# Reshaping an antibody interface against an acyl carrier protein

The target is an acyl carrier protein from Streptosporangiales: MSDEEIMTLVRERCASILKVDPSRVTEDARLREDLEADSLDLAELHVVLEEEWGTMPREALADVRTVGDVVARARELVAERTG

The starting binder is an antibody Fv with heavy and light variable domains: VH: EVQLVESGGGLVQPGGSLRLSCAASGFTVSDHFMNWVRQAPGKGLEWVGEIQNELSGGTTHYAESVKGRFTISRDDSKNSLYLQMNSLKTEDTAVYYCARLLLALPGSGSVIILLDPWGQGTTVTVSS VL: DIVMTQTPLSLSVTPGQPASISCKSSQSLDPRKGLTRLNWVLQKPGQSPQRLIYEVSKLASGVPDRFSGSGSGTDFTLKISRVEAEDVGVYYCMQLLPPTTFGQGTKLEIK

Computed backbone of the complex, before any changes:
């Protein structure tokens, strides 16, 4: 799975969870400040992303602030699977 | 099977302290938002507070009526939730429930968000 | 805090007849369209509360289809198309915008 495909999937899932236009889901977008996510939205996002890539380290998401941070975590998991 | 069991209720004098426990089985407490809800005799349900999952930093929030007097914590090694109650008042007399905020995917892409399970409750009586 | 107000507080219904319970919030519960965290909970006599409806209108597992929920904004409704004896108890609306708050409850009885 390419980096571009990962970004596309993350954008689609974020937009669906947060009920925002996908064009607002940029790598620099801050989940809380820009996309207005609360802690429950982030927990929901975590559940959905686990369905895509399997078990993600839950503690590894503690410092995730932007969409780009989510994408970075996803790239690491994809690389481990394809490696 | 998922289950919550509260314990530690009892009779206590005003100004006293009591610690309630909530033992979980069938799921990992630190993966979920956990709640305390109380019910005074003959009255409705009143939310007491929450502790958020480990991913969200385990942040706690409280109803104004208990803020500063009650503390929610969890012990991951015992898979248990606690409610420390200090400076108790007669108004705190209630059955205390713990409840999990369930976040589940049913396979359709919709996320279920609801309180399930609830424990059986433990009774706290604050009386002279 | 968002105050949840239920009406009526008590309801006595002949078996087989419909029942309707209103829940009004002091603020809109629709901060983002299509994402409303409004639930209904049932407490049967002598029992702990149990799940009933989530996201305004979605039935929790095992809940009969004679139950339905509707509403948006500040106005929400729970309906039972045909009340049965097993439906007795106290019905609470609750909202999940922090801090979580409950309505006062509506006691349903069979007459």
């Amino acid at each position: 799975m390419s980096d571009e495909e990962i970004m596309t999937l993350v954008r689609e899932r974020c937009a669906s969870i947060l009920k925002v236009d996908p064009s607002r889901v940029t790598e620099d977008a801050r989940l809380r400040e820009d996309l207005e996510a609360d802690s429950l939205d982030l927990a929901e996002l975590h559940v959905v992303l686990e369905e895509e890539w399997g078990t993600m380290p839950r503690e590894a998401l503690a410092d995730v602030r932007t969409v780009g941070d989510v994408v970075a975590r996803a790239r690491e998991l994809v690389a481990e699977r394809t490696g | 099977e998922v289950q919550l069991v509260e314990s530690g209720g009892g009779l206590v004098q005003p100004g006293g302290s009591l610690r309630l426990s909530c033992a979980a089985s069938g799921f990992t407490v630190s993966d979920h938002f956990m709640n305390w809800v109380r019910q005074a005799p003959g009255k409705g349900l009143e939310w007491v507070g929450e502790i958020q999952n480990e991913l969200s930093g385990g942040t706690t929030h409280y109803a104004e009526s208990v803020k500063g007097r009650f503390t929610i914590s969890r012990d991951d090694s015992k898979n248990s939730l606690y409610l420390q109650m200090n400076s108790l008042k007669t108004e705190d007399t209630a059955v205390y429930y713990c409840a999990r905020l369930l976040l589940a995917l049913p396979g359709s892409g919709s996320v279920i968000i609801l309180l399930d399970p609830w424990g059986q409750g433990t009774t706290v009586t604050v009386s002279s | 805090d968002i105050v949840m107000t239920q009406t009526p507080l008590s309801l006595s219904v002949t078996p087989g007849q419909p029942a309707s319970i209103s829940c009004k919030s002091s603020q809109s519960l629709d901060p983002r369209k299509g994402l409303t965290r409004l639930n209904w909970v049932l407490q049967k006599p002598g029992q702990s509360p149990q799940r009933l409806i989530y996201e305004v209108s979605k039935l929790a597992s095992g809940v009969p289809d004679r139950f339905s929920g509707s509403g948006s904004g500040t106005d929400f409704t729970l309906k039972i198309s045909r009340v049965e004896a097993e439906d007795v108890g106290v019905y609470y609306c609750m909202q999940l915008l922090p801090p979580t708050t409950f309505g006062q409850g509506t006691k349903l009885e069979i007459k």

Numbering runs sequentially along each chain. Binder residues are labelled heavy or light, and the rest belong to the target.

The site is largely helical. At its center, S39, L40 and A43 meet a cluster formed by heavy F33, L101 and L103. Acidic target residues D38, D41 and E44 lie alongside, while V47, E51 and R58 face other parts of the heavy chain loops.

All structures and binding effects here come from computational prediction, not laboratory measurement. Each step makes one or more swaps in the parent, the best design so far, and is judged against it.

## The heavy chain at R58 and L40

Step 1. Once heavy D31W/L55Y is introduced, the binder is predicted to hold the target far more loosely. In the parent, heavy D31 forms a salt bridge with R58, and heavy L55 rests against H46, R58, L61 and A62. The variant has no reliable pose. Lost charge pairing or crowding by the aromatic rings could be responsible, and neither swap is kept.

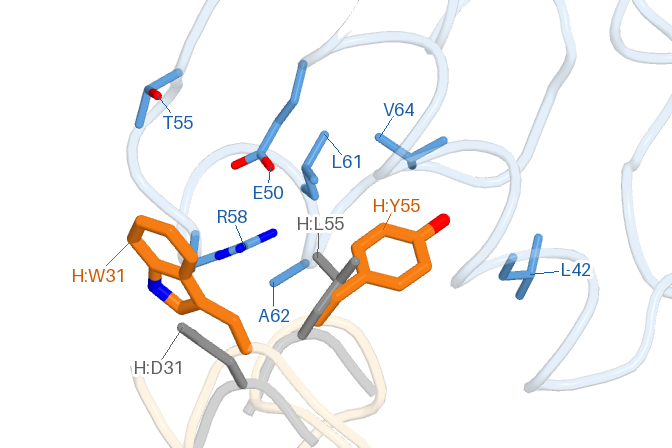
Heavy D31W/L55Y, with old side chains in gray, new ones in orange, and target residues including R58, L61 and A62 in blue. Here and below, any dashes link polar atoms that lie close in one sampled model; the text follows the consensus of the predictions, so the two can differ.

Step 2. The computed effect of heavy F33V is strongly unfavorable for binding. The phenylalanine ring lies against S39 and L40, whereas the valine variant cannot be placed with confidence. Valine is also hydrophobic, so the position probably needs the reach or flat face of the ring. Heavy F33 stays.

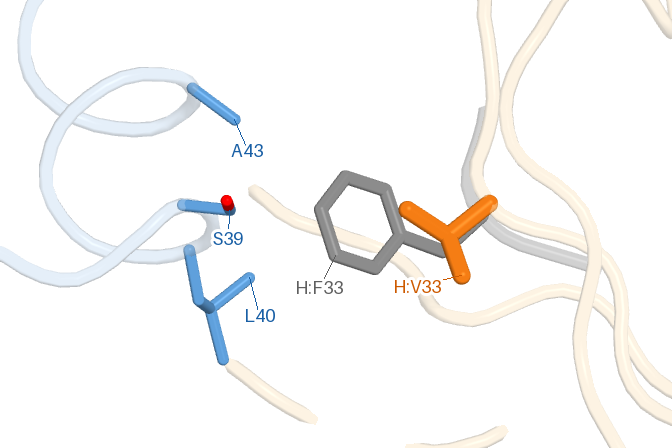
Heavy F33V, laid onto the parent's pose beside target S39, L40 and A43.

## Polar contacts around D38 and S39

Step 3. If you make light R37G, predicted binding drops sharply. The arginine pairs with D38 and D41 and also leans on L40. Glycine offers neither charge nor a packing surface, and it makes the backbone more flexible, any of which may explain why no dependable complex emerges. The parent is retained.

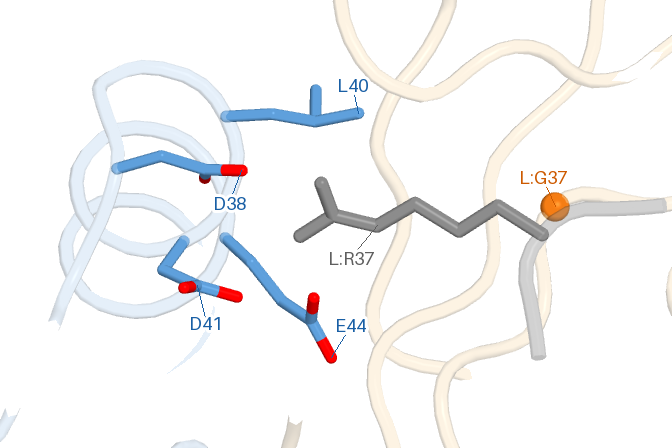
Light R37G, overlaid on the parent's pose near target D38, L40, D41 and E44.

Step 4. Binding after heavy Q52E is predicted to improve. Glutamine hydrogen bonds to S39, and glutamate does the same. The two are nearly the same size, but a charged carboxylate may accept a stronger hydrogen bond from serine; the unchanged contact cannot confirm this. The design with heavy E52 becomes the parent.

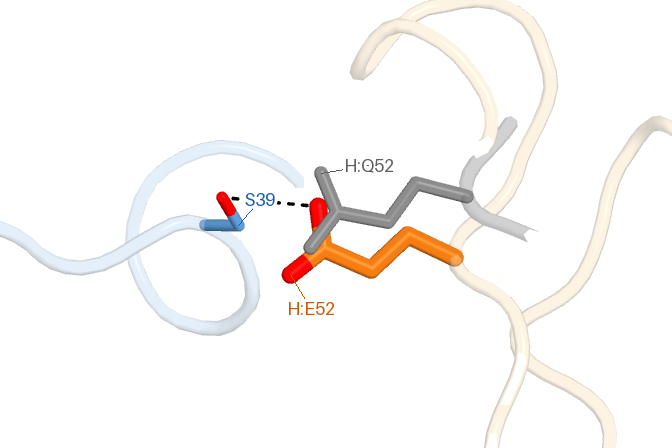
Heavy Q52E next to target S39.

## The light chain loops and heavy CDR3

Step 5. Light R32T gives what is expected to be a much poorer binder than the parent. The arginine lies against K19, while threonine only grazes L18, K19 and E36. Elsewhere, light K33 shifts its packing from D41 to E36, and heavy L103 loses L40. The long side chain may help seat the loop in a way that affects both chains. The swap is dropped.

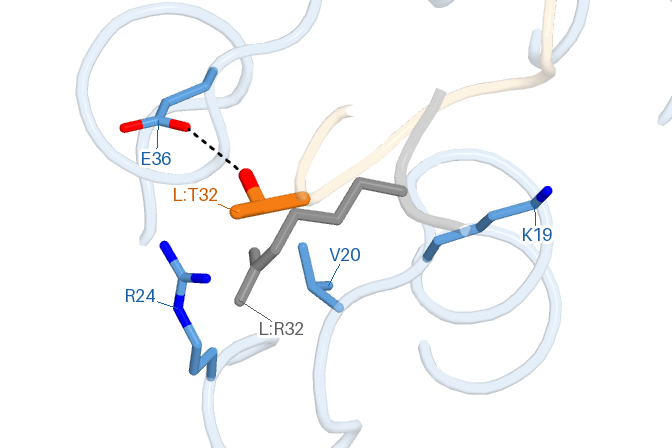
Light R32T near target K19, V20, R24 and E36.

Step 6. With heavy L103P and light P31D/R32S/P98I, the binder falls far short of the parent in the prediction. Heavy L103 normally covers L40 and A43, light R32 meets K19, and light P31 and P98 just brush K19 and D38, respectively. No trustworthy pose remains. Adding or removing proline can reshape a loop, but no individual swap can be blamed, and the parent stands.

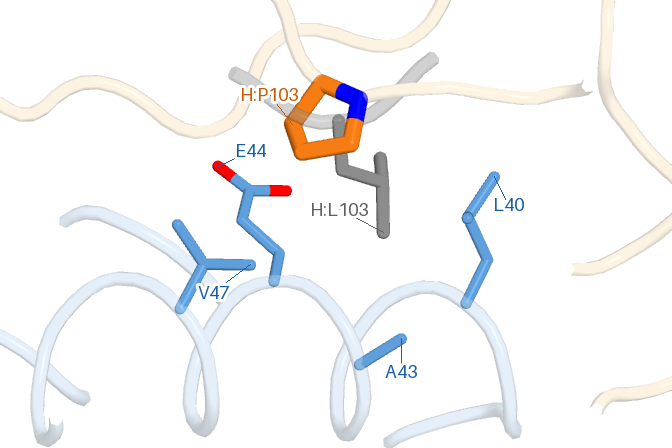
Heavy L103P, placed on the parent's pose by target L40, A43, E44 and V47.

Step 7. Once light K33R is in place, the modelled binding is looser. Like the lysine, arginine forms a salt bridge with D41 and a hydrogen bond to the E36 backbone, but the packing against D41 disappears. Heavy L103 also trades L40 for E44 and V47. The broader arginine tip may nudge the binder out of register despite preserving the charge. Light K33 is kept.

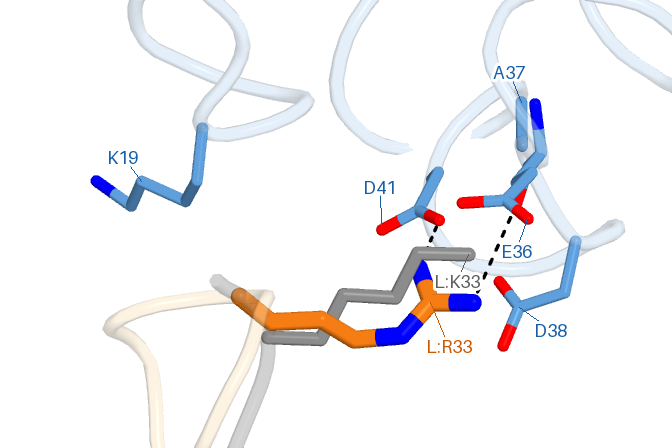
Light K33R among target K19, E36, D38 and D41.

Step 8. The predicted effect of light R32E/R37Y is highly unfavorable. The swaps remove the arginine beside K19 and the one bridging D38 and D41, leaving the binding geometry unresolved. Giving up positive charge and adding a carboxylate plausibly suits this acidic surface poorly. Both arginines stay.

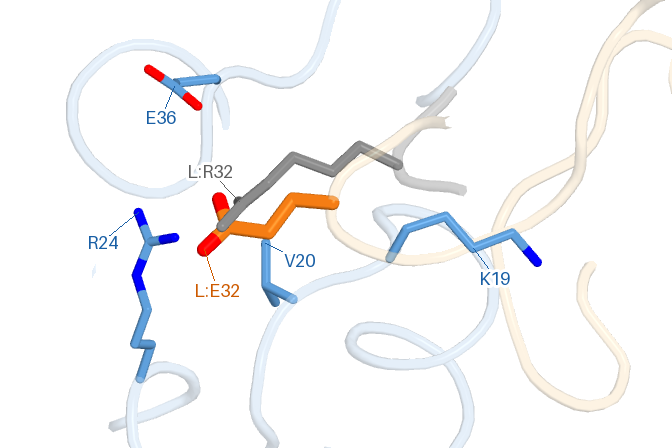
Light R32E, superimposed on the parent's pose near target K19, V20, R24 and E36.

Step 9. If you combine heavy L103M with light P98K, computed binding goes down steeply. In the parent, the leucine sits on L40 and A43 and the proline scarcely reaches D38; the variant's contacts are too uncertain to read. Flexible methionine might fit less snugly, or the light loop might need its rigid proline. Neither swap carries forward.

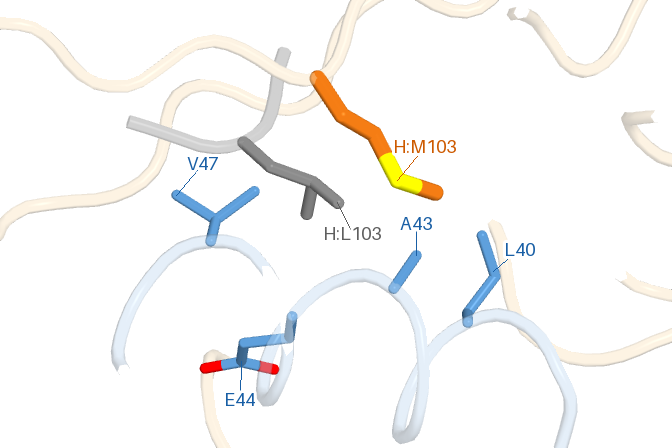
Heavy L103M beside target L40, A43, E44 and V47.

Step 10. Binding after light R32D is predicted to be greatly reduced. Aspartate might seem a natural partner for K19, which the arginine touches, yet it yields no convincing pose. Together with the threonine result, this suggests that length or positive charge matters more here than pairing with the nearest lysine. The parent is unchanged.

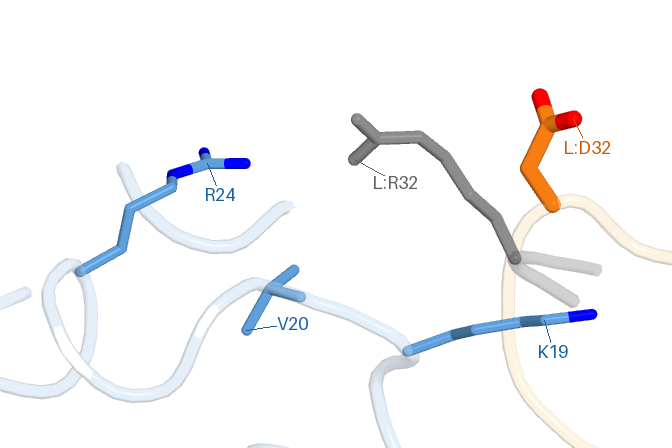
Light R32D with target K19, V20 and R24.

Step 11. Heavy I112V gives a binder expected to be on par with the parent. Neither side chain makes lasting contact with the target, so trimming a methyl group from this CDR3 residue apparently matters little. With no clear gain, heavy I112 remains.

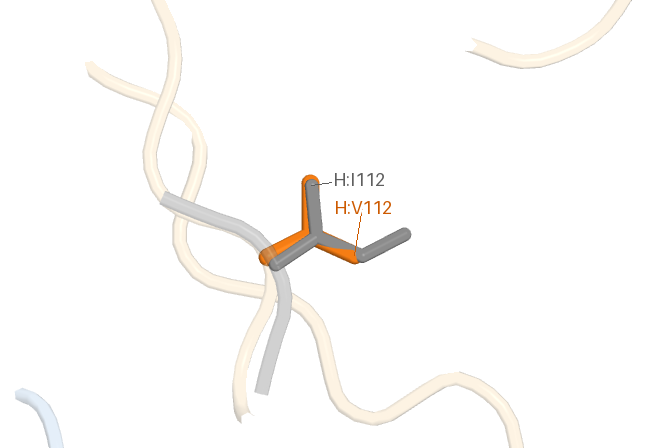
Heavy I112V, with no target residue close enough to draw.

Step 12. Carrying heavy E52T/L103I and light P31G/K33Y, the binder is predicted to underperform the parent by a wide margin. These positions supply the hydrogen bond to S39, the packing on L40 and A43, a glancing contact with K19, and the links to E36 and D41. With so much altered and no credible pose, the cause cannot be narrowed down. The set is discarded.

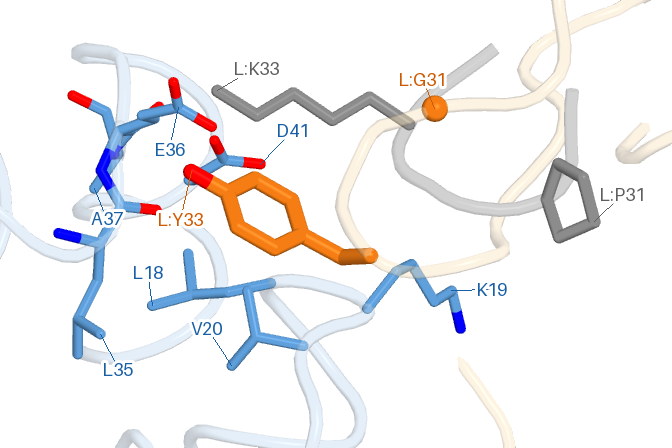
Light P31G/K33Y, laid onto the parent's pose near target L18, K19, E36 and D41.

## The rim at V47, R58 and E44

Step 13. Once heavy E54G/L105A is introduced, the binder is predicted to grip the target more tightly. Heavy L105 touches only E51 in this parent, whereas alanine nestles against V47, V48 and E51. Heavy G54 gives up the glutamate's salt bridge and merely skims R58. A smaller side chain may let CDR3 approach the helix, and glycine may ease the CDR2 turn, but their contributions are not separated. Both swaps enter the parent.

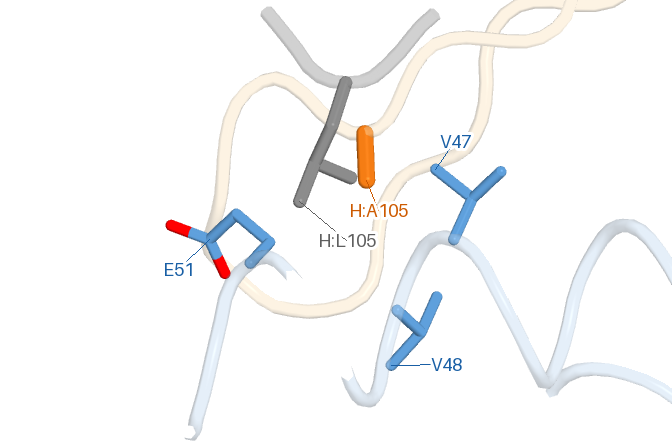
Heavy L105A against target V47, V48 and E51.

Step 14. The modelled effect of heavy E52R/G54L/A105G with light K33Q is severely unfavorable. The heavy swaps reverse the charge facing S39, add bulk near R58 and remove the methyl group at V47, V48 and E51. The light swap neutralizes a partner of D41. Any of these could contribute, and the variant has no settled pose to inspect. The parent carries on.

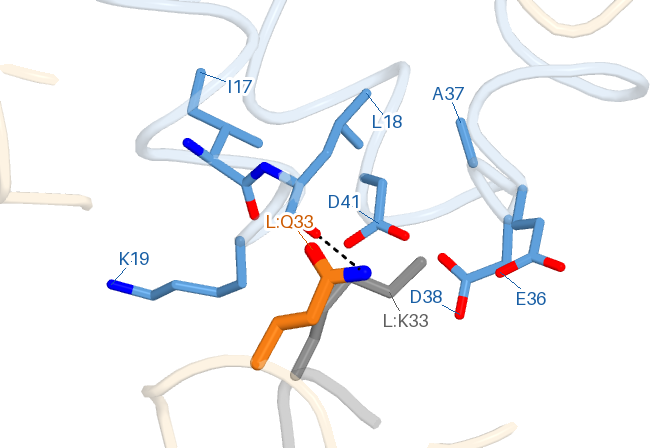
Light K33Q near target L18, K19, E36 and D41.

Step 15. If you make heavy D31Y/I113H, expected binding falls a long way. Heavy D31 has only marginal contact with R58 in this parent, while heavy I113 rests against E44. The variant cannot be positioned reliably. As in step 1, an aromatic residue replaces heavy D31 alongside another swap, so the more polar histidine could equally be the cause. Neither is retained.

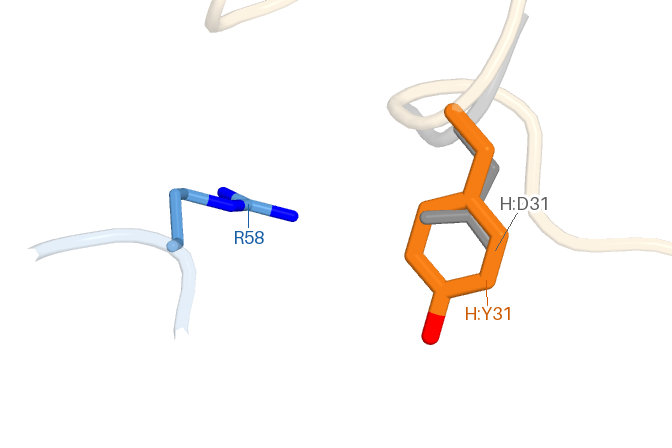
Heavy D31Y, overlaid on the parent's pose beside target R58.

Step 16. Binding after heavy H32N/G57D/L102Y with light T36K is predicted to improve. The heavy positions make no consistent target contact before or after. Light T36 hardly reaches K19, but lysine forms salt bridges with D41 and E44, lies along E44 and hydrogen bonds to the I17 backbone. A long, positive side chain suits this acidic patch and is the most visible explanation, although the heavy swaps may act indirectly. The whole set is kept.

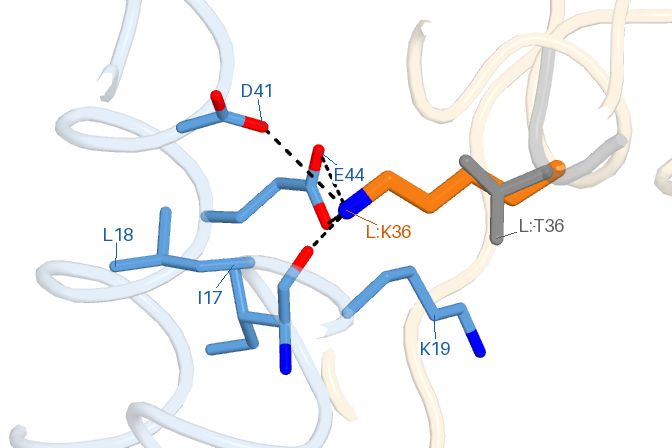
Light T36K among target I17, L18, K19, D41 and E44.

## The interface as a whole

The best design comes from step 16 and carries heavy H32N/Q52E/E54G/G57D/L102Y/L105A and light T36K. It is predicted to bind far better than the starting design, with moderate confidence in the modelled interface.

Its sequence is: VH: EVQLVESGGGLVQPGGSLRLSCAASGFTVSDNFMNWVRQAPGKGLEWVGEIENGLSDGTTHYAESVKGRFTISRDDSKNSLYLQMNSLKTEDTAVYYCARLYLAAPGSGSVIILLDPWGQGTTVTVSS VL: DIVMTQTPLSLSVTPGQPASISCKSSQSLDPRKGLKRLNWVLQKPGQSPQRLIYEVSKLASGVPDRFSGSGSGTDFTLKISRVEAEDVGVYYCMQLLPPTTFGQGTKLEIK

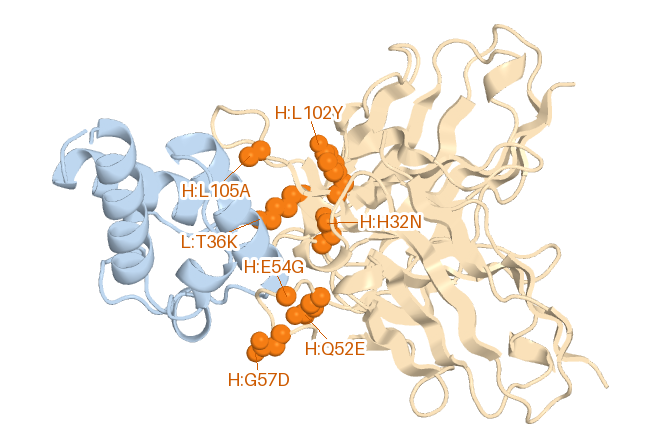
The final complex, with the target in pale blue, the binder in pale orange and side chains that differ from the start as orange spheres.

The predictions favor a hydrophobic center over L40 and A43, supplied by the ring of heavy F33 and by heavy L101 and L103. Beside it, glutamate is preferred to glutamine at heavy 52 as the hydrogen bond partner of S39.

They also favor long, positive side chains in light CDR1: light K33, K36 and R37 at the acidic patch of D38, D41 and E44, with arginine retained at light 32. Shape appears to count as well as charge, since lysine does better than arginine at light 33.

At the rim, small residues at heavy 54 and 105 are favored as a pair, with alanine fitting against V47, V48 and E51. The best design also keeps heavy D31 and L55 at R58, and heavy V111 and I113 against E44, although their individual worth is untested.

The clearest things to avoid, by these predictions, are shrinking heavy F33 and replacing light R32 or R37 with short side chains. Combinations that put an aromatic ring at heavy 31, replace heavy L103 or remove light P31 or P98 also fare poorly, though those swaps are never isolated.